The target is an AAA domain-containing protein from Sinosporangium album.

Target sequence: MLPSVRTFIFIAGAPGVGKSTTAQLLRDRLDSPLFEFGWIPEFRNTGTRLTTYREDEALAFENLALVAKNYARHGFKNIIITDLEDKRIGELAEVYADYDYALFTLRMKDQGLLRRVC

Starting minibinder sequence: KISRFTIKFSNFDDSYQLRLETPNFKDDKEAYILMLEVLKEVLAEDLDDEEKEELDEEFEEFKKEFEEFIKKEK

Here is the predicted structure of the unmutated complex.
Amino acid sequence: MLPSVRTFIFIAGAPGVGKSTTAQLLRDRLDSPLFEFGWIPEFRNTGTRLTTYREDEALAFENLALVAKNYARHGFKNIIITDLEDKRIGELAEVYADYDYALFTLRMKDQGLLRRVC
Amino acid sequence: KISRFTIKFSNFDDSYQLRLETPNFKDDKEAYILMLEVLKEVLAEDLDDEEKEELDEEFEEFKKEFEEFIKKEK
Repeated sequence: MLPSVRTFIFIAGAPGVGKSTTAQLLRDRLDSPLFEFGWIPEFRNTGTRLTTYREDEALAFENLALVAKNYARHGFKNIIITDLEDKRIGELAEVYADYDYALFTLRMKDQGLLRRVC
Repeated sequence: KISRFTIKFSNFDDSYQLRLETPNFKDDKEAYILMLEVLKEVLAEDLDDEEKEELDEEFEEFKKEFEEFIKKEK
């Protein structure tokens, strides 16, 4: 049995840095739930959609939090959440305020125009 | 209060930063070390044996740095 890290473990980082692979390996090692934001489906008929992408993303983020917190209420620990949009990383302290969490951020130090890389 | 621990490293020509942020820091080193081991596995995928050995040595130093950080936080 592996020790508990936190109720929630968030993995953030730049595209292409291996977030999904890291999250899946960590899940397998911890034997814990994993939620990738892109797994939250649209439950409505797409032919009658009246909402924008931003509205759909906001609802999906809200739904993800509800489902993940339900796992926590049922006693699960080390619940891994990844693939959130960057603006949502800044909201974690408010949205998950009642929960013990850890945020792991993997960044390429020179993202943008600060220096050349391959 | 958000506790923060950061390491910086290079993989080929890329520079990386791994940061841990949490509203309450714990001294349970096994969970952080597991995260380092998982990250090392992801980064090692395309490395030859010599490069893997160098990565192993670098990550062992990161584990020691975290252990020292935990002692100071207590």

All structures and binding effects described here come from computation, not from measurement.

## Mutant 1: Y16F and L34I

With Y16F and L34I in place, predicted binding falls. In the starting design, the binder's Tyr16 sits on its second strand against target Leu106 and Met108, while Leu34, on its first helix, lies against target Leu26, Arg29 and Leu30.

The mutant cannot be placed reliably on the target, so its contacts are unknown. Either the missing hydroxyl or isoleucine's branching near the helix backbone could be responsible. The starting design stays.

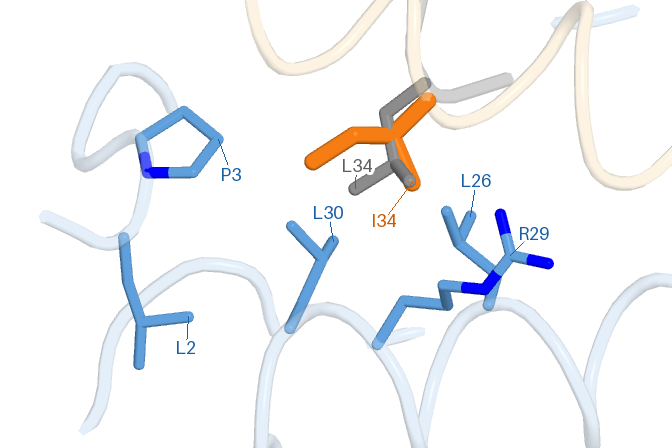
L34I near target Leu26, Arg29 and Leu30, with the old side chain in gray, the new one in orange and target residues in blue. Only one of the repeated predictions is pictured each time, with dashes for its possible hydrogen bonds; the discussion ignores those that don't recur across predictions.

## Mutant 2: P23E and A31N

One would expect the P23E/A31N mutant to bind more tightly than the starting design. On the binder's helix, Ala31 simply rests against target Val5. Asn31 instead packs against target Ser4 and hydrogen bonds with it, and binder Asp27 and Glu30 pick up contacts with target Ser4 and Met1, respectively.

In the binder's loop, Glu23 gives up proline's contact with target Tyr101, and binder Thr22 loses its hydrogen bond to that residue. A better grip on the target's N-terminal loop probably outweighs those losses, though neither mutation is tested alone. Both are carried forward.

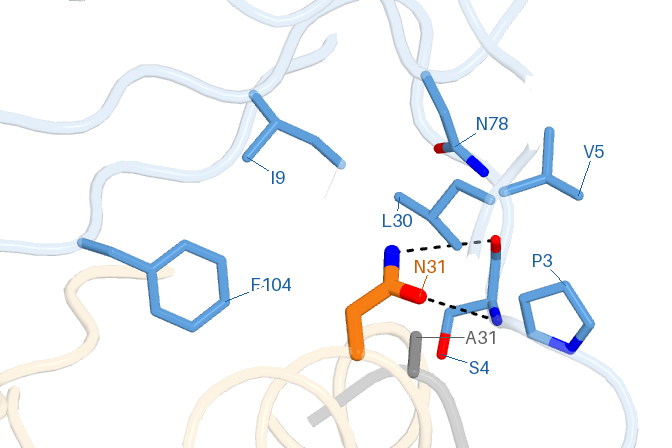
A31N with target Pro3, Ser4, Val5 and Asn78 among the surrounding residues.

## Mutant 3: M35W and E41D

In the calculations, M35W with E41D is predicted to weaken binding sharply. Both positions are on the binder's helix: Met35 fits among target Ile11, Thr22, Leu26 and Phe104, and Glu41 forms a salt bridge with target Arg29.

No dependable complex emerges for the mutant. A rigid indole may be too large for a site that suits flexible methionine, and aspartate has less reach than glutamate. Neither mutation is kept.

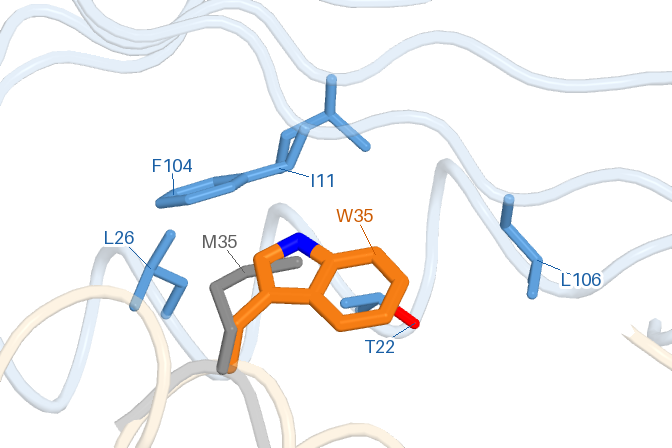
M35W among target Ile11, Thr22, Leu26, Phe104 and Leu106.

## Mutant 4: R19Q and L20Y

Here the pair is R19Q and L20Y, and the result is a much looser predicted binder than the best design so far. On the binder's strand, Arg19 pairs backbone to backbone with target Thr105, and Leu20 leans on target Phe104.

The mutant's placement is too uncertain to read contacts from. Glutamine can still make backbone hydrogen bonds, so one guess is that tyrosine's hydroxyl is unwelcome beside a hydrophobic surface. The pair is dropped.

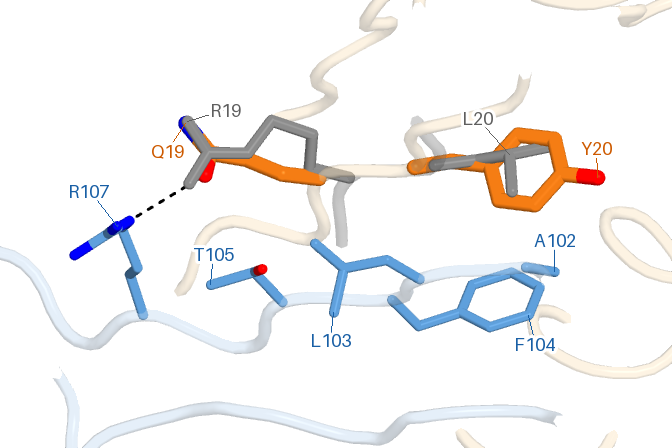
R19Q and L20Y alongside target Phe104, Thr105 and Arg107.

## Mutant 5: L20F and E37Q

With L20F and E37Q in place, modelled binding stays about level. Binder Phe20 keeps leucine's contact with target Phe104 and also reaches Ala102. On the helix, Gln37 only grazes target Arg29, where Glu37 makes a salt bridge.

Extra packing may offset the lost charge pair, or both may matter little. Either way, an aromatic ring can fit at position 20, so ring size alone is unlikely to explain mutant 4. The best design so far is unchanged.

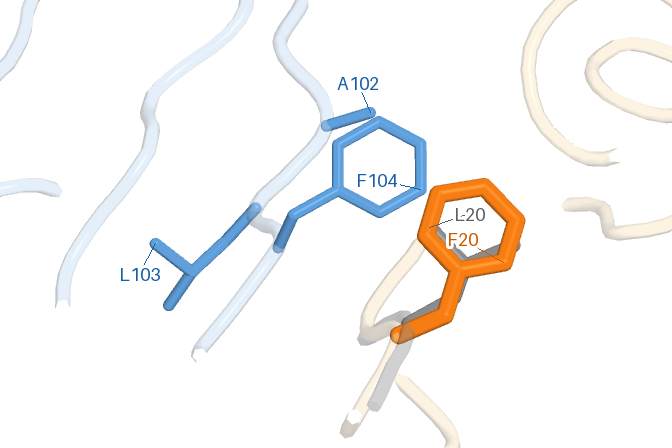
L20F beside target Ala102, Leu103 and Phe104.

## Mutant 6: S15E and K26R

The S15E/K26R mutant is expected to bind more tightly than the best design so far. On the binder's strand, Glu15 keeps serine's backbone pairing with target Lys109. At helix position 26, neither lysine nor arginine holds a lasting contact with the target.

The contacts do not explain the gain, although an acidic side chain near target Lys109 plausibly improves the electrostatics. Both mutations are carried forward.

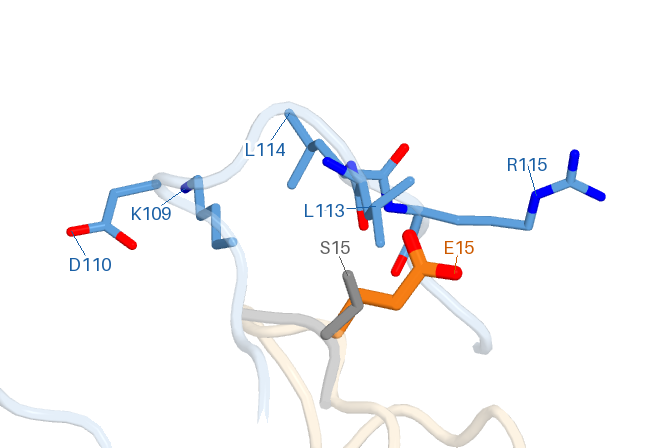
S15E near target Lys109, Asp110 and Arg115.

## Mutant 7: E21I and D27S

The computation predicts that E21I with D27S weakens binding greatly. Binder Glu21 pairs with the backbone of target Leu103 and packs against that residue, while Asp27, early in the helix, hydrogen bonds through its backbone to target Ser4.

Both new residues could in principle keep those backbone bonds, and without a trustworthy model of the complex the cause is unclear. Each removes a negative charge, which may matter near a target surface carrying Arg6. Both are discarded.

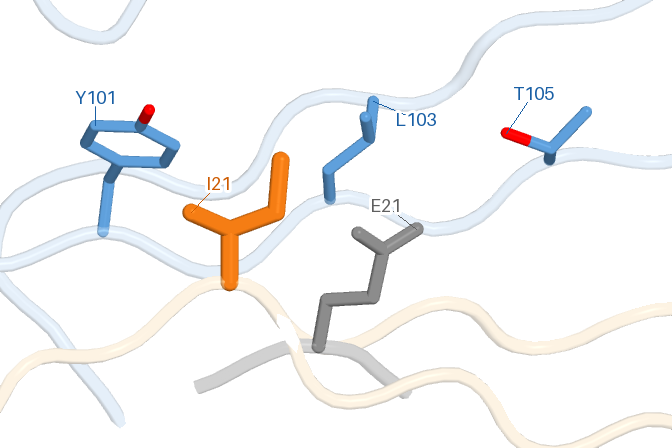
E21I next to target Tyr101, Leu103 and Thr105.

## Mutant 8: V38I and E41D

This time V38I and E41D are evaluated, and the mutant is predicted to be a looser binder than the best design so far. On the binder's helix, Ile38 keeps valine's contacts with target Thr22 and Leu25 and adds Leu26. Asp41 still forms the salt bridge to target Arg29.

Elsewhere, some packing is gained, but binder Val42 loses target Thr21 and binder Leu18 loses target Phe104. A bulkier residue and a shorter acid may make the helix sit less comfortably. Neither is retained.

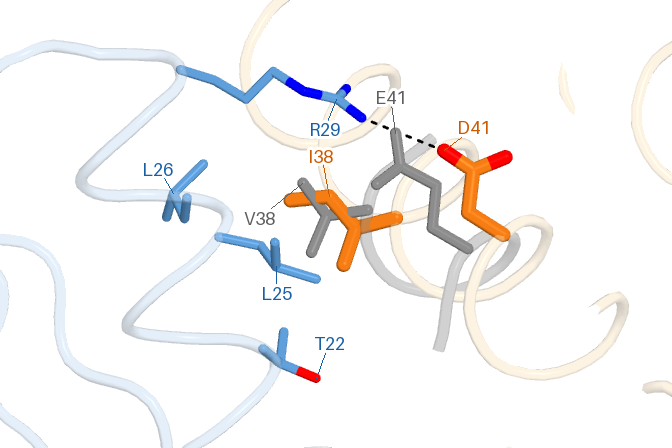
V38I and E41D facing target Thr22, Leu25, Leu26 and Arg29.

## Mutant 9: D27P and V38A

With D27P and V38A in place, computed binding falls steeply. Before mutation, the backbone of binder Asp27 hydrogen bonds to target Ser4, and binder Val38 rests on target Thr22 and Leu25.

The mutant finds no convincing position on the target. Proline lacks a backbone NH and restricts the local conformation, which could disturb the Ser4 contact, while alanine probably leaves a gap between the helices. The best design so far stands.

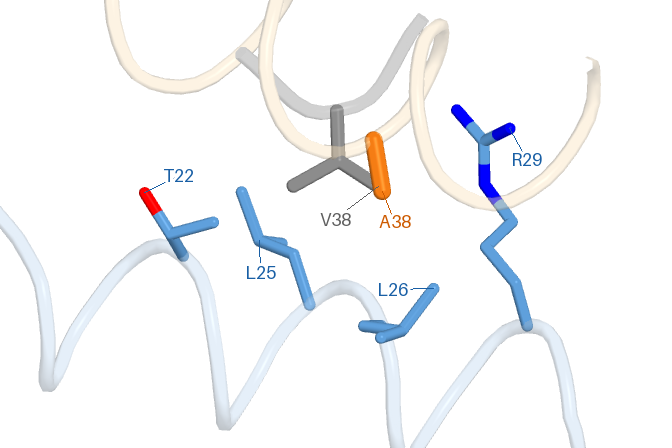
V38A, laid onto the earlier design's pose, opposite target Thr22, Leu25, Leu26 and Arg29.

## Mutant 10: E21H and N31F

One would expect the E21H/N31F mutant to bind far more weakly than the best design so far. Binder His21 preserves the pairing and packing with target Leu103. Phe31 touches a broad patch, including target Pro3 through Arg6, Ile9 and Phe104, but Asn31's hydrogen bonds to target Ser4 disappear, as do those of neighbouring binder Glu30.

This suggests that added bulk cannot replace well-matched polar contacts here, although the lost charge at position 21 may contribute. The pair is set aside.

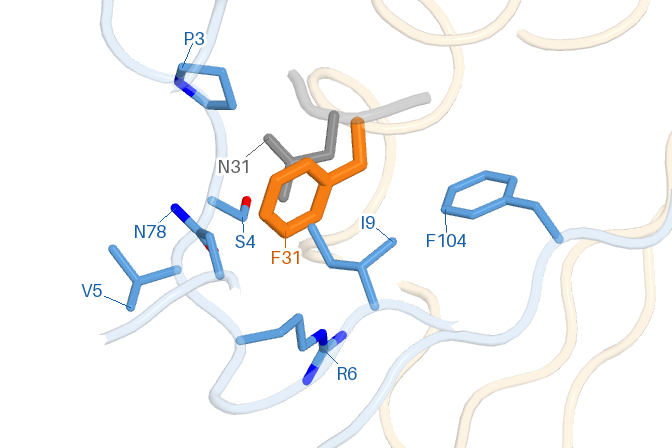
N31F surrounded by target Pro3 through Arg6, Ile9, Asn78 and Phe104.

## Mutant 11: M35Y and E37W

In the modelling, M35Y with E37W is predicted to weaken binding severely. On the binder's helix, Met35 nestles against target Ile11, Thr22 and Phe104, whereas Glu37 by now only brushes target Arg29.

There is no reliable structure to inspect. As in mutant 3, a large aromatic at position 35 accompanies a large loss, which hints at limited room, but both cases include a second mutation. Met35 and Glu37 stay.

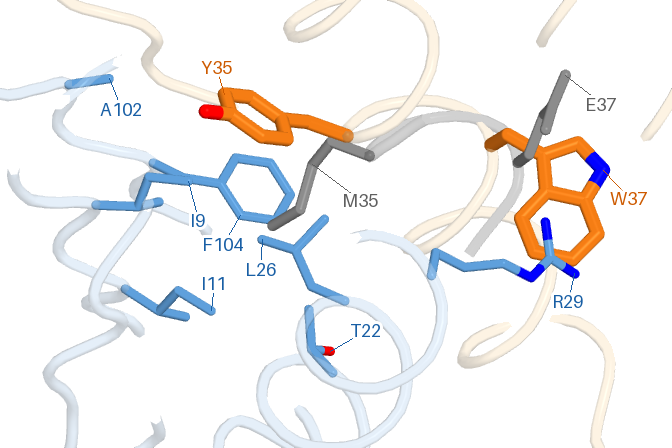
M35Y and E37W with target Ile11, Thr22, Arg29 and Phe104 nearby.

## Mutant 12: D14E and N31D

The mutations under test are D14E and N31D, and they give a far looser predicted binder than the best design so far. Strand position 14 remains marginal, skimming target Arg115 instead of Lys109. Binder Asp31 still hydrogen bonds with target Ser4 and gains a salt bridge to target Arg6.

However, the binder shifts, breaking the backbone bonds from its Glu15 to target Lys109 and from its Asn24 to target Arg6. The new charge pair may come at the cost of overall alignment. Neither mutation is kept.

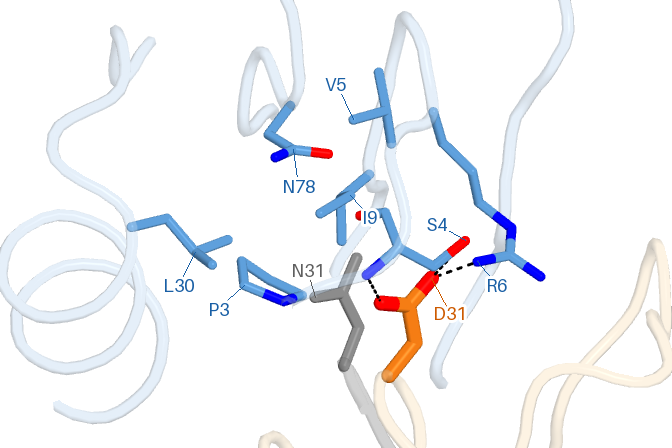
N31D near target Ser4, Val5, Arg6 and Asn78.

## Mutant 13: E15M and D28T

With E15M and D28T in place, predicted binding drops. Binder Met15 keeps the backbone pairing with target Lys109 and packs against it. On the helix, Thr28 makes a hydrogen bond to target Arg6 in place of Asp28's salt bridge, and binder Glu30 and Asn31 lose some of their bonding to target Ser4.

Both mutations remove an acid beside a basic target residue, so poorer charge complementarity is a reasonable inference. Glu15 and Asp28 remain.

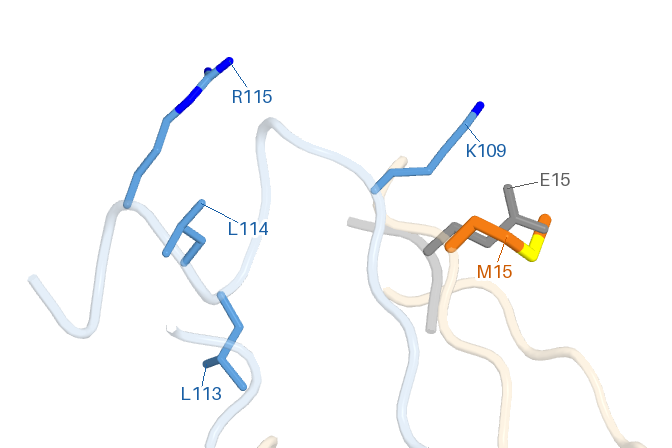
E15M beside target Lys109, Leu113, Leu114 and Arg115.

## Mutant 14: Q17E and R19S

Compared with the best design so far, the Q17E/R19S mutant is expected to bind more tightly. The binder's strand keeps its backbone pairing, with position 17 opposite target Arg107 and position 19 opposite target Thr105.

What changes is charge. Ser19 removes an arginine that sits close to target Arg107, and Glu17 adds an acid nearby, though no salt bridge appears. Reduced repulsion is a likely explanation, with each mutation's share unknown. Both are carried forward.

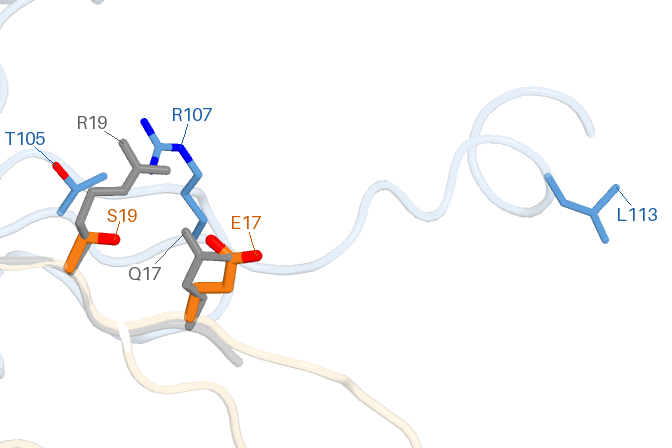
Q17E and R19S across from target Thr105, Arg107 and Leu113.

## Mutant 15: Y16F and V42Q

The calculations predict that Y16F with V42Q weakens binding. Binder Tyr16 touches target Val17 and Met108, but Phe16 retains only Met108. On the helix, Val42 packs against target Thr21 and Thr22, while Gln42 keeps Thr21 and trades the Thr22 packing for a hydrogen bond.

That bond may not repay the cost of partly burying an amide. Y16F also appears in the weaker-predicted mutant 1, though never alone. Both mutations are dropped.

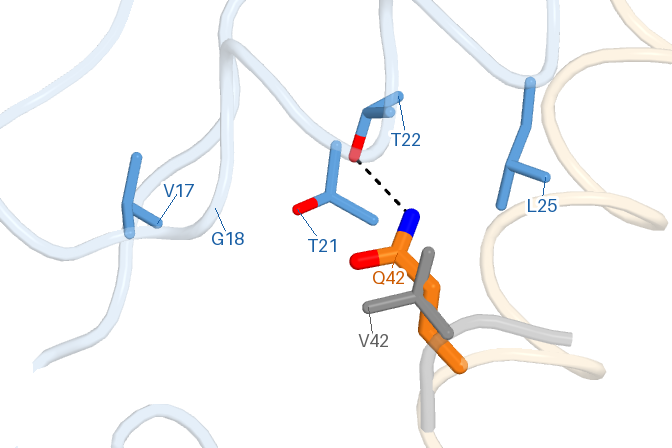
V42Q near target Val17, Thr21, Thr22 and Leu25.

## Mutant 16: E21I and T22A

The pair evaluated is E21I and T22A, and the modelled result is a much looser binder than the best design so far. On the binder's strand, Ile21 keeps the contacts with target Leu103. Ala22 touches target Ala102 but loses threonine's hydrogen bond to target Arg6, which now bonds to the backbone of binder Glu23.

These modest changes hardly account for so large a loss. Every mutant lacking Glu21 fares far worse, so its charge may matter, but it is never changed alone. Neither mutation is adopted.

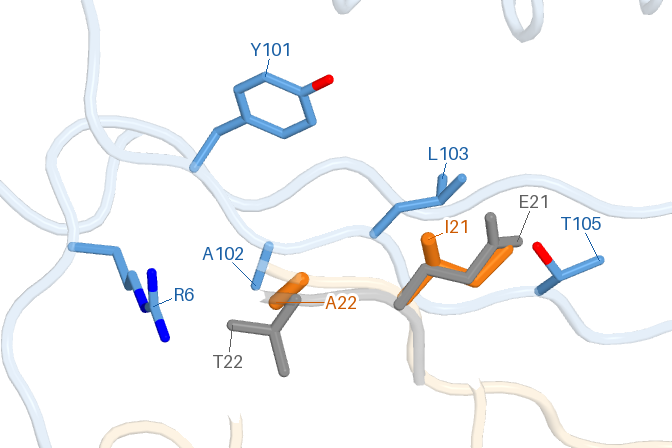
E21I and T22A with target Arg6, Ala102 and Leu103.

## What the predictions favor

The best design overall is mutant 14, which carries S15E, Q17E, R19S, P23E, K26R and A31N. Its interface is modelled with confidence, and it is predicted to bind far better than the start.

Final sequence: KISRFTIKFSNFDDEYELSLETENFRDDKENYILMLEVLKEVLAEDLDDEEKEELDEEFEEFKKEFEEFIKKEK

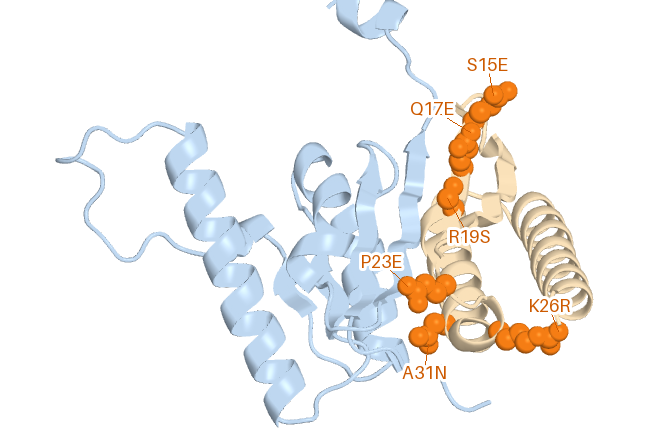
The final complex, with the target in pale blue, the binder in pale orange and side chains that differ from the start as orange spheres.

The predictions favor a binder strand whose positions 15, 17, 19 and 21 pair with the target backbone from Lys109 to Leu103. Acids suit 15, 17 and 21, with a small neutral residue at 19. Between them, keep tyrosine at 16 and leucine or phenylalanine at 20.

At the target's N-terminal loop, they favor polar partners: binder Asp27, Glu30 and a neutral Asn31 for target Ser4, and binder Thr22 and Asp28 for target Arg6. Further along the binder's helix, they favor flexible Met35 and compact Val38 and Val42 for packing, with Glu41 reaching target Arg29.

Since all mutations come in pairs, the cautions are inferences: avoid large aromatics at binder positions 31 and 35, aspartate at 31, resizing Val38, and removing acids near the target's basic residues. An added contact is no guarantee of better predicted binding, especially when the strand pairing or the hydrogen bonds to target Ser4 give way.